# Substitutions in a nanobody against a DUF4189 protein

The target is a DUF4189 domain-containing protein from Notoacmeibacter sp.

Target sequence: MKTGLLKSAFVCCMLATGLAGITPAFAQDYYGAIAYSPERGAWGWAKDYQSQDEAEDRAMEECEQRSDGTECRVATWFRNGCGSLASGPNGWGADWGNSDWEAATKAMERCSEHSKDCKVKEKICVQQ

Starting nanobody, numbered sequentially along the chain: QVQLVESGGGLVQAGGSLRLSCTASGYISNTIINAWYRQAPGKERELVAAILSPDYTYYADSVKGRFTISRDNTKNTVSLQMDSLKPEDTAVYYCNAQSTSGGTFIIRRFWGQGTQVTVSS

Here is the predicted structure of the unmutated complex.
């Protein structure tokens, strides 16, 4: 089990001179993933999870439901960005980027290194 | 060997329209992406619009809602309809294609020579 969750609790207590205390805002990472079954042509995705492991597990669960529980693998995961899946008759590709277009373009390039007639099947962006 | 050829550029007043077209001089196998880039004097070339499928297109923020990219697979033609043109759209516009070669699936990129678009105030 990987610990992809970073927990940071910061409580700042200031000596009061009649002013309300100041608390820092937390920056949160958002994770997503796409899982794919090439033999079944099925996929699942997850977004806006706080860890890579949770996003991958959810994407795998969704893929397995759609592929009758077989032959899914994590195709890509991403943090604070977008992921994409492309497939064709003889291959597939997945990748990620800072925008849905970047992710889709890279997924198509990876697919097209192995197959003709590749098409984008999915693109998912996390919040933020 | 194979070259992309742009047409449809020219001089137009602000608020007007132009339609650019791009055709290949020969066969290009397994085209993945068709795109239009532009380069104004003294600036770097920038991506303006691109198409992977009719339902999957990209537009730079500066042209969204004004420009439309389309692909006609029967004529092997890629077009850029440019409406509501502004002086800031003045540039040389280049057609681009990204494809794979046959049995090796090596990605190849093709460029046109460019067509001038000038938008007067």
């Amino acid at each position: 089990m990987k610990t992809g969750l970073l927990k940071s609790a910061f409580v700042c207590c200031m000596l009061a001179t009649g002013l309300a205390g100041i608390t820092p805002a937390f920056a949160q990472d958002y994770y997503g993933a796409i899982a794919y079954s090439p033999e079944r042509g099925a996929w699942g995705w997850a977004k806006d999870y706080q860890s890579q492991d949770e996003a991958e597990d959810r994407a795998m669960e969704e893929c397995e439901q759609r592929s009758d529980g077989t032959e899914c693998r994590v195709a890509t995961w991403f943090r604070n960005g977008c992921g994409s899946l492309a497939s064709g008759p003889n291959g597939w590709g997945a990748d990620w980027g800072n925008s849905d277009w970047e992710a889709a373009t890279k997924a198509m390039e990876r697919c097209s290194e192995h197959s003709k007639d590749c098409k984008v099947k999915e693109k998912i962006c996390v919040q933020q | 060997q194979v070259q992309l050829v742009e047409s449809g550029g020219g001089l137009v007043q602000a608020g007007g329209s132009l339609r650019l077209s791009c055709t290949a001089s020969g066969y290009i196998s397994n085209t993945i992406i068709n795109a239009w880039y532009r380069q104004a004097p003294g600036k770097e070339r920038e991506l303006v619009a691109a198409i992977l499928s009719p339902d999957y297109t990209y537009y730079a923020d500066s042209v969204k809602g004004r420009f439309t990219i389309s692909r006609d697979n029967t004529k092997n033609t890629v077009s850029l309809q440019m409406d509501s043109l502004k002086p800031e759209d003045t540039a040389v516009y280049y057609c681009n294609a990204q494809s794979t070669s046959g049995g090796t699936f090596i990605i190849r990129r093709f460029w046109g020579q460019g067509t001038q678009v000038t938008v007067s105030s």

All structures and binding effects here are computed, not measured.

## Tyr58 to Phe and Arg109 to Phe

The binder's Tyr58, in CDR2, rests against target Trp101, while its CDR3 Arg109 forms a salt bridge with target Glu109. With Phe at both positions, the interface is predicted to become weaker than in the starting design, our first incumbent. The mutant has no reliable placement on the target. Phe cannot form a salt bridge, which may matter, but the loss of the tyrosine hydroxyl could also contribute.

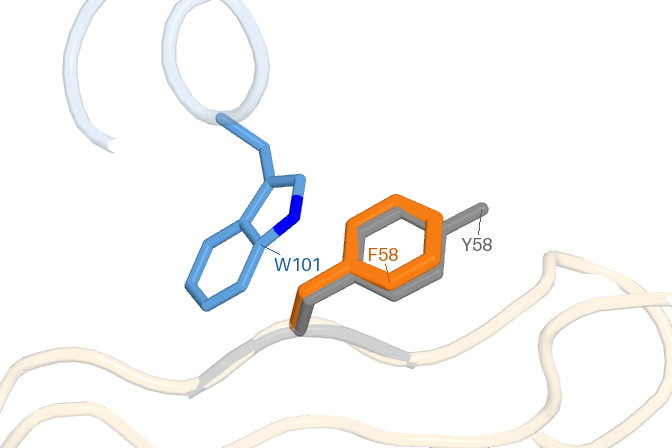
Tyr58 to Phe near target Trp101, overlaid on the incumbent's pose, with the old side chain gray, the new one orange and target residues blue. These views use one predicted model apiece and draw its polar contacts as dashes; some don't hold up in repeat predictions, and the text doesn't count them.

## Ile32 to Val and Tyr56 to Trp

Binder Ile32, in CDR1, touches Met108 and Ser112 on a target helix, and Tyr56, in CDR2, meets the target's strand residues Val120 and Lys123. Substituting Val and Trp is expected to impair binding. The predicted docking becomes uncertain. One side chain shrinks and the other grows, so either a gap or crowding could be responsible.

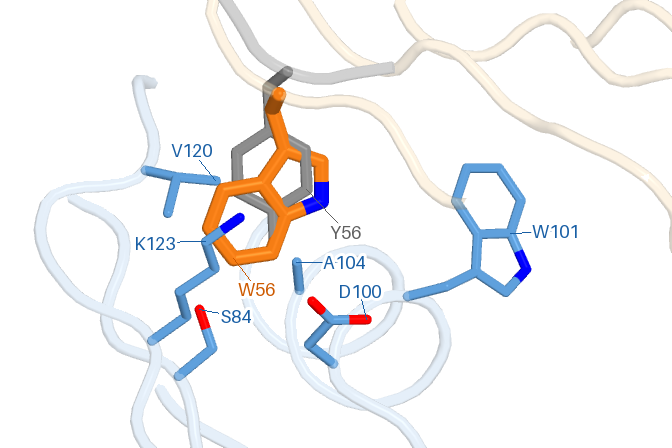
Tyr56 to Trp, with target residues including Trp101, Val120 and Lys123.

## Ile32 to Val

This mutant only shortens Ile32, the binder's contact with target Met108 and Ser112. Given Val here, the model would expect diminished binding. Again no dependable complex emerges. Even one methyl group seems to matter in this background, perhaps for filling space against the helix.

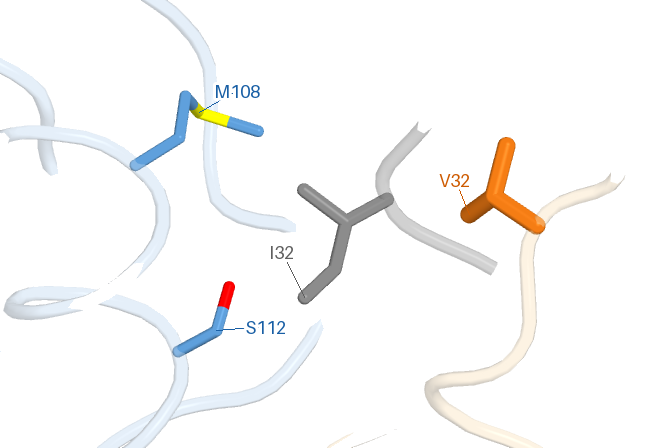
Ile32 to Val, overlaid on the incumbent's pose beside target Met108 and Ser112.

## Tyr58 to Arg

Let's talk about Arg in place of binder Tyr58, whose ring lies against target Trp101. It is predicted to hurt binding, and the nanobody's position becomes unclear. Arginine can stack on tryptophan, but a flexible, charged chain may be a poor replacement for a ring here.

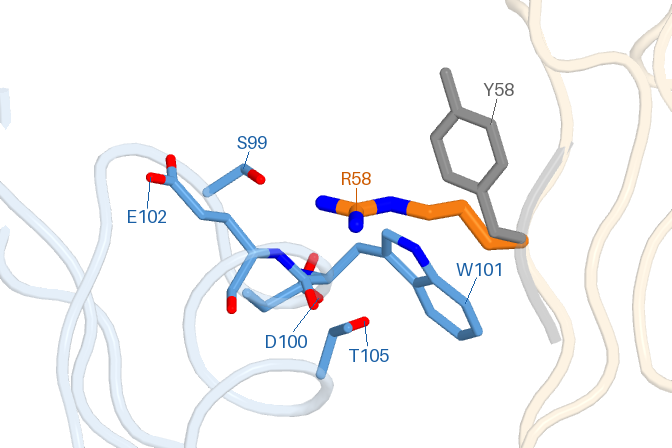
Tyr58 to Arg, overlaid on the incumbent's pose near target Asp100, Trp101 and Glu102.

## Leu52 to Arg and Phe105 to Tyr

Binder Leu52, in CDR2, contacts target Trp101 and Met108, and Phe105, in CDR3, lies along Glu113, Ser115 and Lys116 at the helix end. With Arg and Tyr, the modelled interface becomes weaker. No convincing arrangement is found. Burying a charge against hydrophobic residues is a plausible cost, although the added hydroxyl is not tested separately.

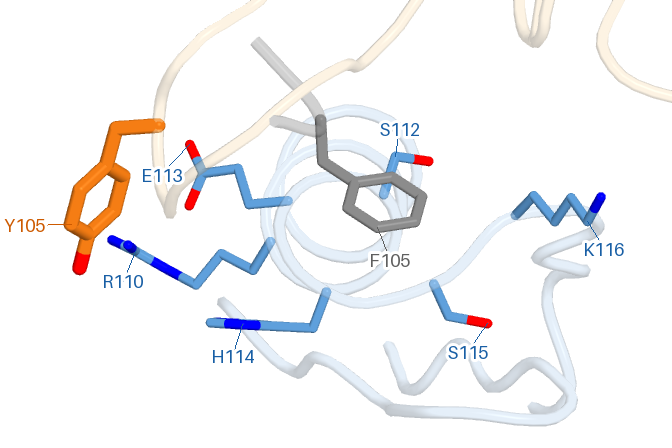
Phe105 to Tyr, overlaid on the incumbent's pose near target Glu113, Ser115 and Lys116.

## Ile32 to Asp and Ile107 to Val

Binder Ile32 sits against target Met108 and Ser112, and Ile107, in CDR3, against Glu109. Changing them to Asp and Val impairs predicted binding. The docking is too uncertain to read contacts from. Both substitutions remove nonpolar surface facing the helix, and Asp may also be costly to pull out of water.

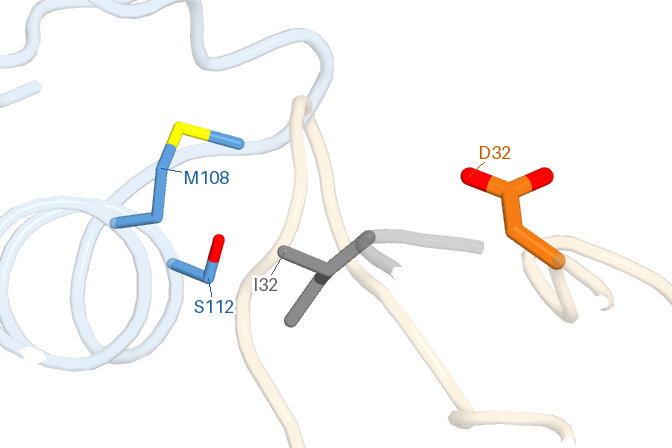
Ile32 to Asp, overlaid on the incumbent's pose beside target Met108 and Ser112.

## Tyr56 to Lys and Tyr58 to Asn

These binder tyrosines cover target Val120 and Lys123, and Trp101, respectively. Given Lys and Asn, the model expects diminished binding. It cannot settle on a complex. Lys56 might be repelled by target Lys123, and Asn58 offers Trp101 no ring, but their effects cannot be separated.

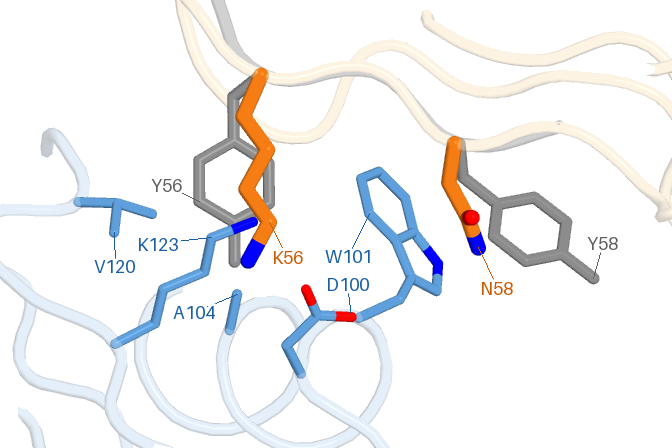
Tyr56 to Lys and Tyr58 to Asn, overlaid on the incumbent's pose near target Trp101, Val120 and Lys123.

## Ser29 to Tyr

Consider Tyr in place of binder Ser29, a CDR1 residue with no persistent target contact. It helps predicted binding, and this mutant becomes the incumbent. Tyr29 reaches Lys116 in a target loop, probably laying its ring along the nonpolar part of the lysine. Elsewhere, binder Leu47 now touches Trp101, and Leu52 touches Thr105.

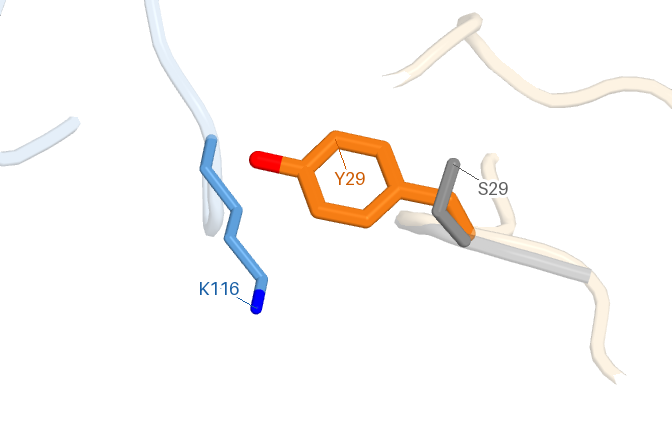
Ser29 to Tyr beside target Lys116.

## Tyr29 to Asn

Here Asn replaces the binder's Tyr29 ring against target Lys116. The interface is expected to become weaker, so Tyr stays. The mutant lacks a trustworthy docking. Like serine, asparagine is probably too small and polar to cover the lysine.

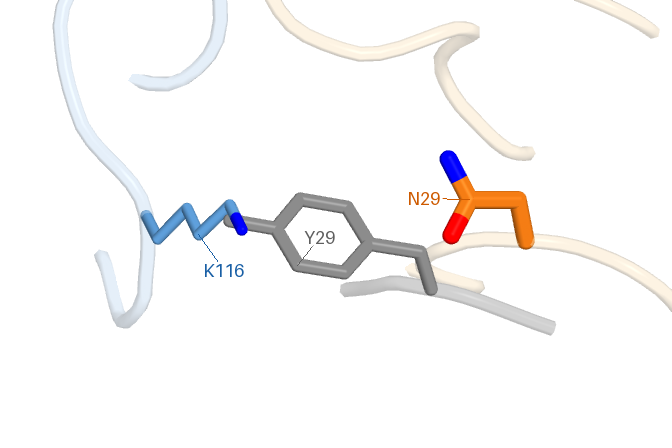
Tyr29 to Asn beside target Lys116.

## Tyr56 to Leu and Tyr58 to His

In the incumbent, Tyr56 touches target Trp101, Ala104 and Lys123, and Tyr58 touches Trp101. Substituting Leu and His is predicted to improve binding, and both carry forward. Leu56 meets Val120 and Lys123, His58 keeps a ring against Trp101, and binder Leu47 loses that tryptophan. Smaller side chains that retain hydrophobic or aromatic character may fit better, though neither can be credited alone.

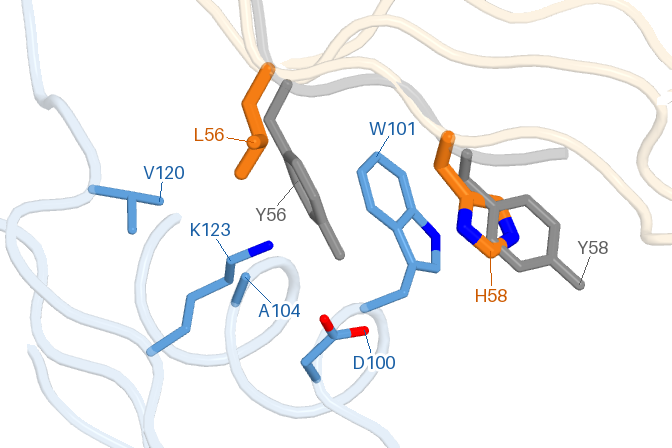
Tyr56 to Leu and Tyr58 to His, with target residues including Trp101, Val120 and Lys123.

## Ser53 to Gly and Gly103 to Asp

Binder Ser53, in CDR2, only grazes target Met108, Cys118 and Lys119, while Gly103, in CDR3, has no lasting contact. Given Gly and Asp, the model expects greatly improved binding, making this the incumbent. Gly53 brushes Met108 and Cys118, Asp103 makes no stable contact, and binder Leu47 regains Trp101. These contacts do not explain so large a gain; altered loop shape is one possibility.

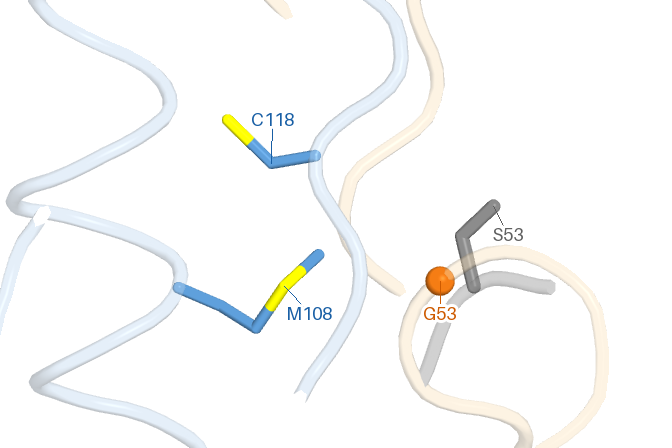
Ser53 to Gly near target Met108 and Cys118.

## Pro54 to Asp

Take Asp in place of binder Pro54, which lies in CDR2 against target Lys119. Predicted binding hardly changes, so the incumbent stays. Asp54 keeps that contact and hydrogen-bonds to the Val120 backbone. However, binder Leu47 loses Trp101, and Leu52 loses Ala104 and Thr105, which may offset the new bond.

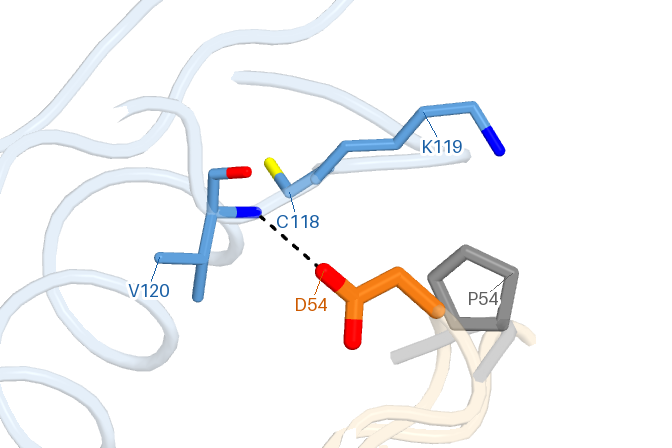
Pro54 to Asp beside target Cys118, Lys119 and Val120.

## Ile32 to Val, Pro54 to Asp and Gly102 to Ser

Binder Ile32 contacts target Met108 and Ser112, Pro54 contacts Lys119, and Gly102, in CDR3, has no regular partner. With Val, Asp and Ser, the predicted interface becomes stronger, and all three enter the incumbent.

Val32 adds Glu109 to its contacts. Asp54 touches Met108 and Lys119 and hydrogen-bonds to the Val120 backbone, while Ser102 has no consistent contact. Binder Leu56 gains Trp101 and Phe105 gains Lys116, but Leu47, Leu52 and Thr100 lose target Trp101, Thr105 and Ser112, respectively. Val32 alone was unfavorable in the starting design and Asp54 alone was neutral, so the gain may depend on Ser102, the combination or the changed background.

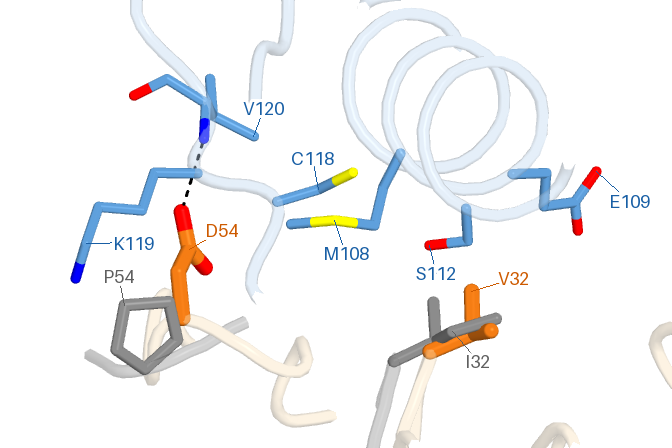
Ile32 to Val and Pro54 to Asp, with target residues including Met108, Glu109, Lys119 and Val120.

## Leu52 to Glu and Phe105 to Tyr

Binder Leu52 lies against target Trp101 and Met108, and Phe105 spans Glu113 through Lys116. Substituting Glu and Tyr is expected to impair binding severely. No credible complex is predicted. Both charges have now fared poorly at position 52, suggesting a hydrophobic site, but each came with Tyr105, which could be responsible instead.

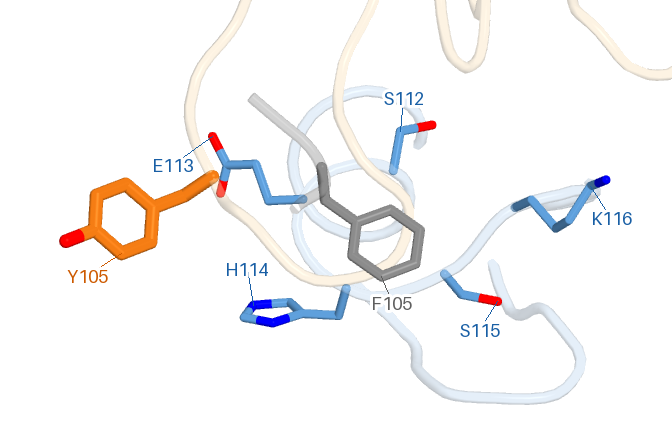
Phe105 to Tyr, overlaid on the incumbent's pose beside target Ser112 through Lys116.

## Tyr29 to His and Gln98 to His

Binder Tyr29 covers target Lys116, and Gln98, in CDR3, hydrogen-bonds to Glu109. Given His at both, the model expects sharply diminished binding. His98 keeps the hydrogen bond, but His29 disengages. Binder Asn30 loses Lys116 and its bond to the Asp117 backbone, and Val32 loses Met108. This loosening of CDR1 seems to outweigh the gains, including a salt bridge from Asp54 to target Lys119.

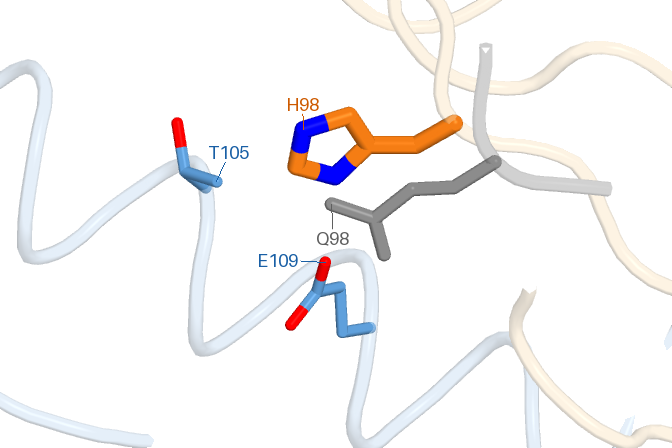
Gln98 to His near target Thr105 and Glu109.

## Ala50 to Tyr and Ile107 to Ser

Let's look at Tyr for binder Ala50, which meets target Trp101 from CDR2, and Ser for Ile107, which touches Glu109 and Ser112. The pair is predicted to hurt binding greatly, and the docking becomes unreliable. Tyr may crowd the tryptophan, while Ser may leave a gap against the helix.

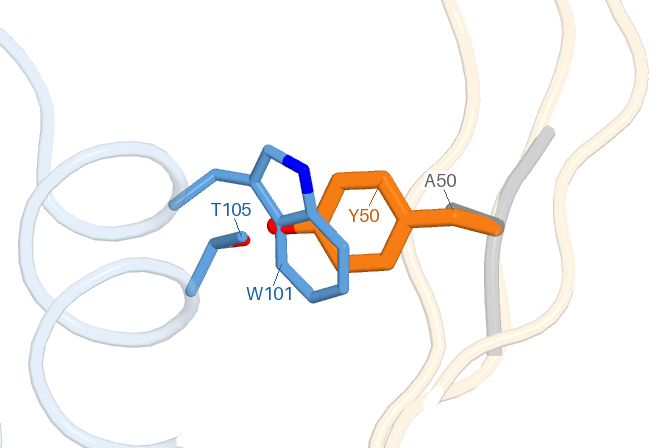
Ala50 to Tyr, overlaid on the incumbent's pose near target Trp101 and Thr105.

## Tyr29 to Phe and Leu56 to Phe

Binder Tyr29 rests on target Lys116, and Leu56 on Trp101, Val120 and Lys123. With Phe at both, the computed interface becomes much weaker. Both retain their partners, and Phe56 adds Ala104. Binder Asp54 trades its Val120 backbone bond for a Lys119 salt bridge, and Val32 loses Glu109. The larger ring may displace CDR2, though the missing hydroxyl at position 29 could matter too.

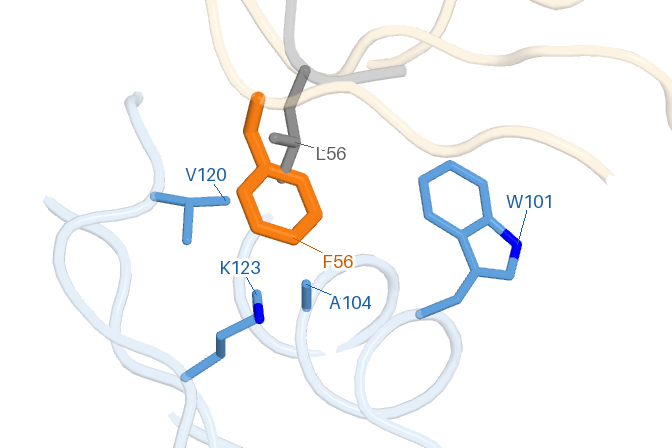
Leu56 to Phe among target Trp101, Ala104, Val120 and Lys123.

## Ile33 to Leu and Ile107 to Trp

Binder Ile33, in CDR1, touches target Trp101, and Ile107 touches Glu109 and Ser112. Substituting Leu and Trp substantially impairs modelled binding. Both keep their contacts, and Trp107 adds a hydrogen bond to Glu113. But binder Val32 loses Glu109 and Ser112, and Asp54 again exchanges its backbone bond for the salt bridge. Added bulk or altered branching may shift the loops.

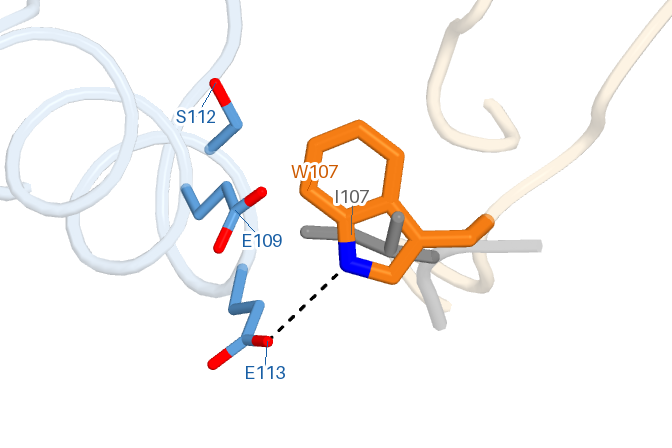
Ile107 to Trp beside target Glu109, Ser112 and Glu113.

## The resulting design and the target's preferences

The best design carries Tyr29, Val32, Gly53, Asp54, Leu56, His58, Ser102 and Asp103. Its predicted binding is far better than the starting nanobody's, and its interface is modelled with confidence.

Final sequence: QVQLVESGGGLVQAGGSLRLSCTASGYIYNTVINAWYRQAPGKERELVAAILGDDLTHYADSVKGRFTISRDNTKNTVSLQMDSLKPEDTAVYYCNAQSTSSDTFIIRRFWGQGTQVTVSS

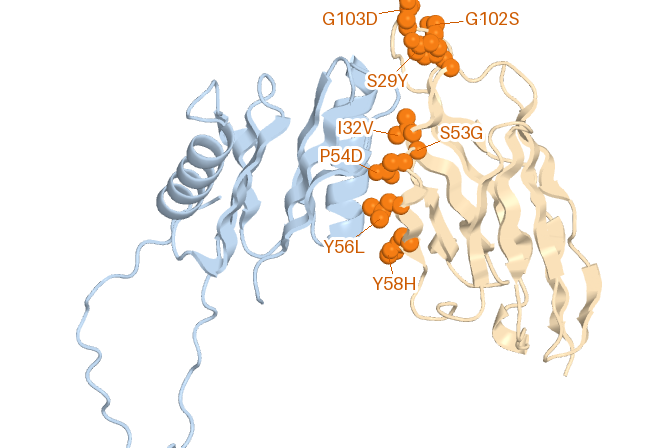
The final complex, with the target pale blue, the binder pale orange and side chains that differ from the start as orange spheres.

The predictions favor compact, mostly hydrophobic side chains around target Trp101 and Met108: binder Ile33, Ala50, Leu52 and Leu56, with the His58 ring alongside. Further along the helix, Val32 and Ile107 cover Glu109 and Ser112, while Gln98 and Arg109 give that glutamate a hydrogen bond and a salt bridge.

Around target Lys116, the favored arrangement uses the rings of binder Tyr29 and Phe105. Asn30 and Asp54 hydrogen-bond to the target backbone at Asp117 and Val120, and mutants that lose either bond fare much worse in prediction, even with a new salt bridge. Gly53 and Asp103 are worth keeping together, although their benefit is unexplained.

The predictions disfavor small polar residues at binder position 29. More tentatively, since the evidence comes from paired substitutions, they argue against charge at 32 or 52, Tyr at 105, large rings at 50 or 56, and replacing Ile107 or Arg109.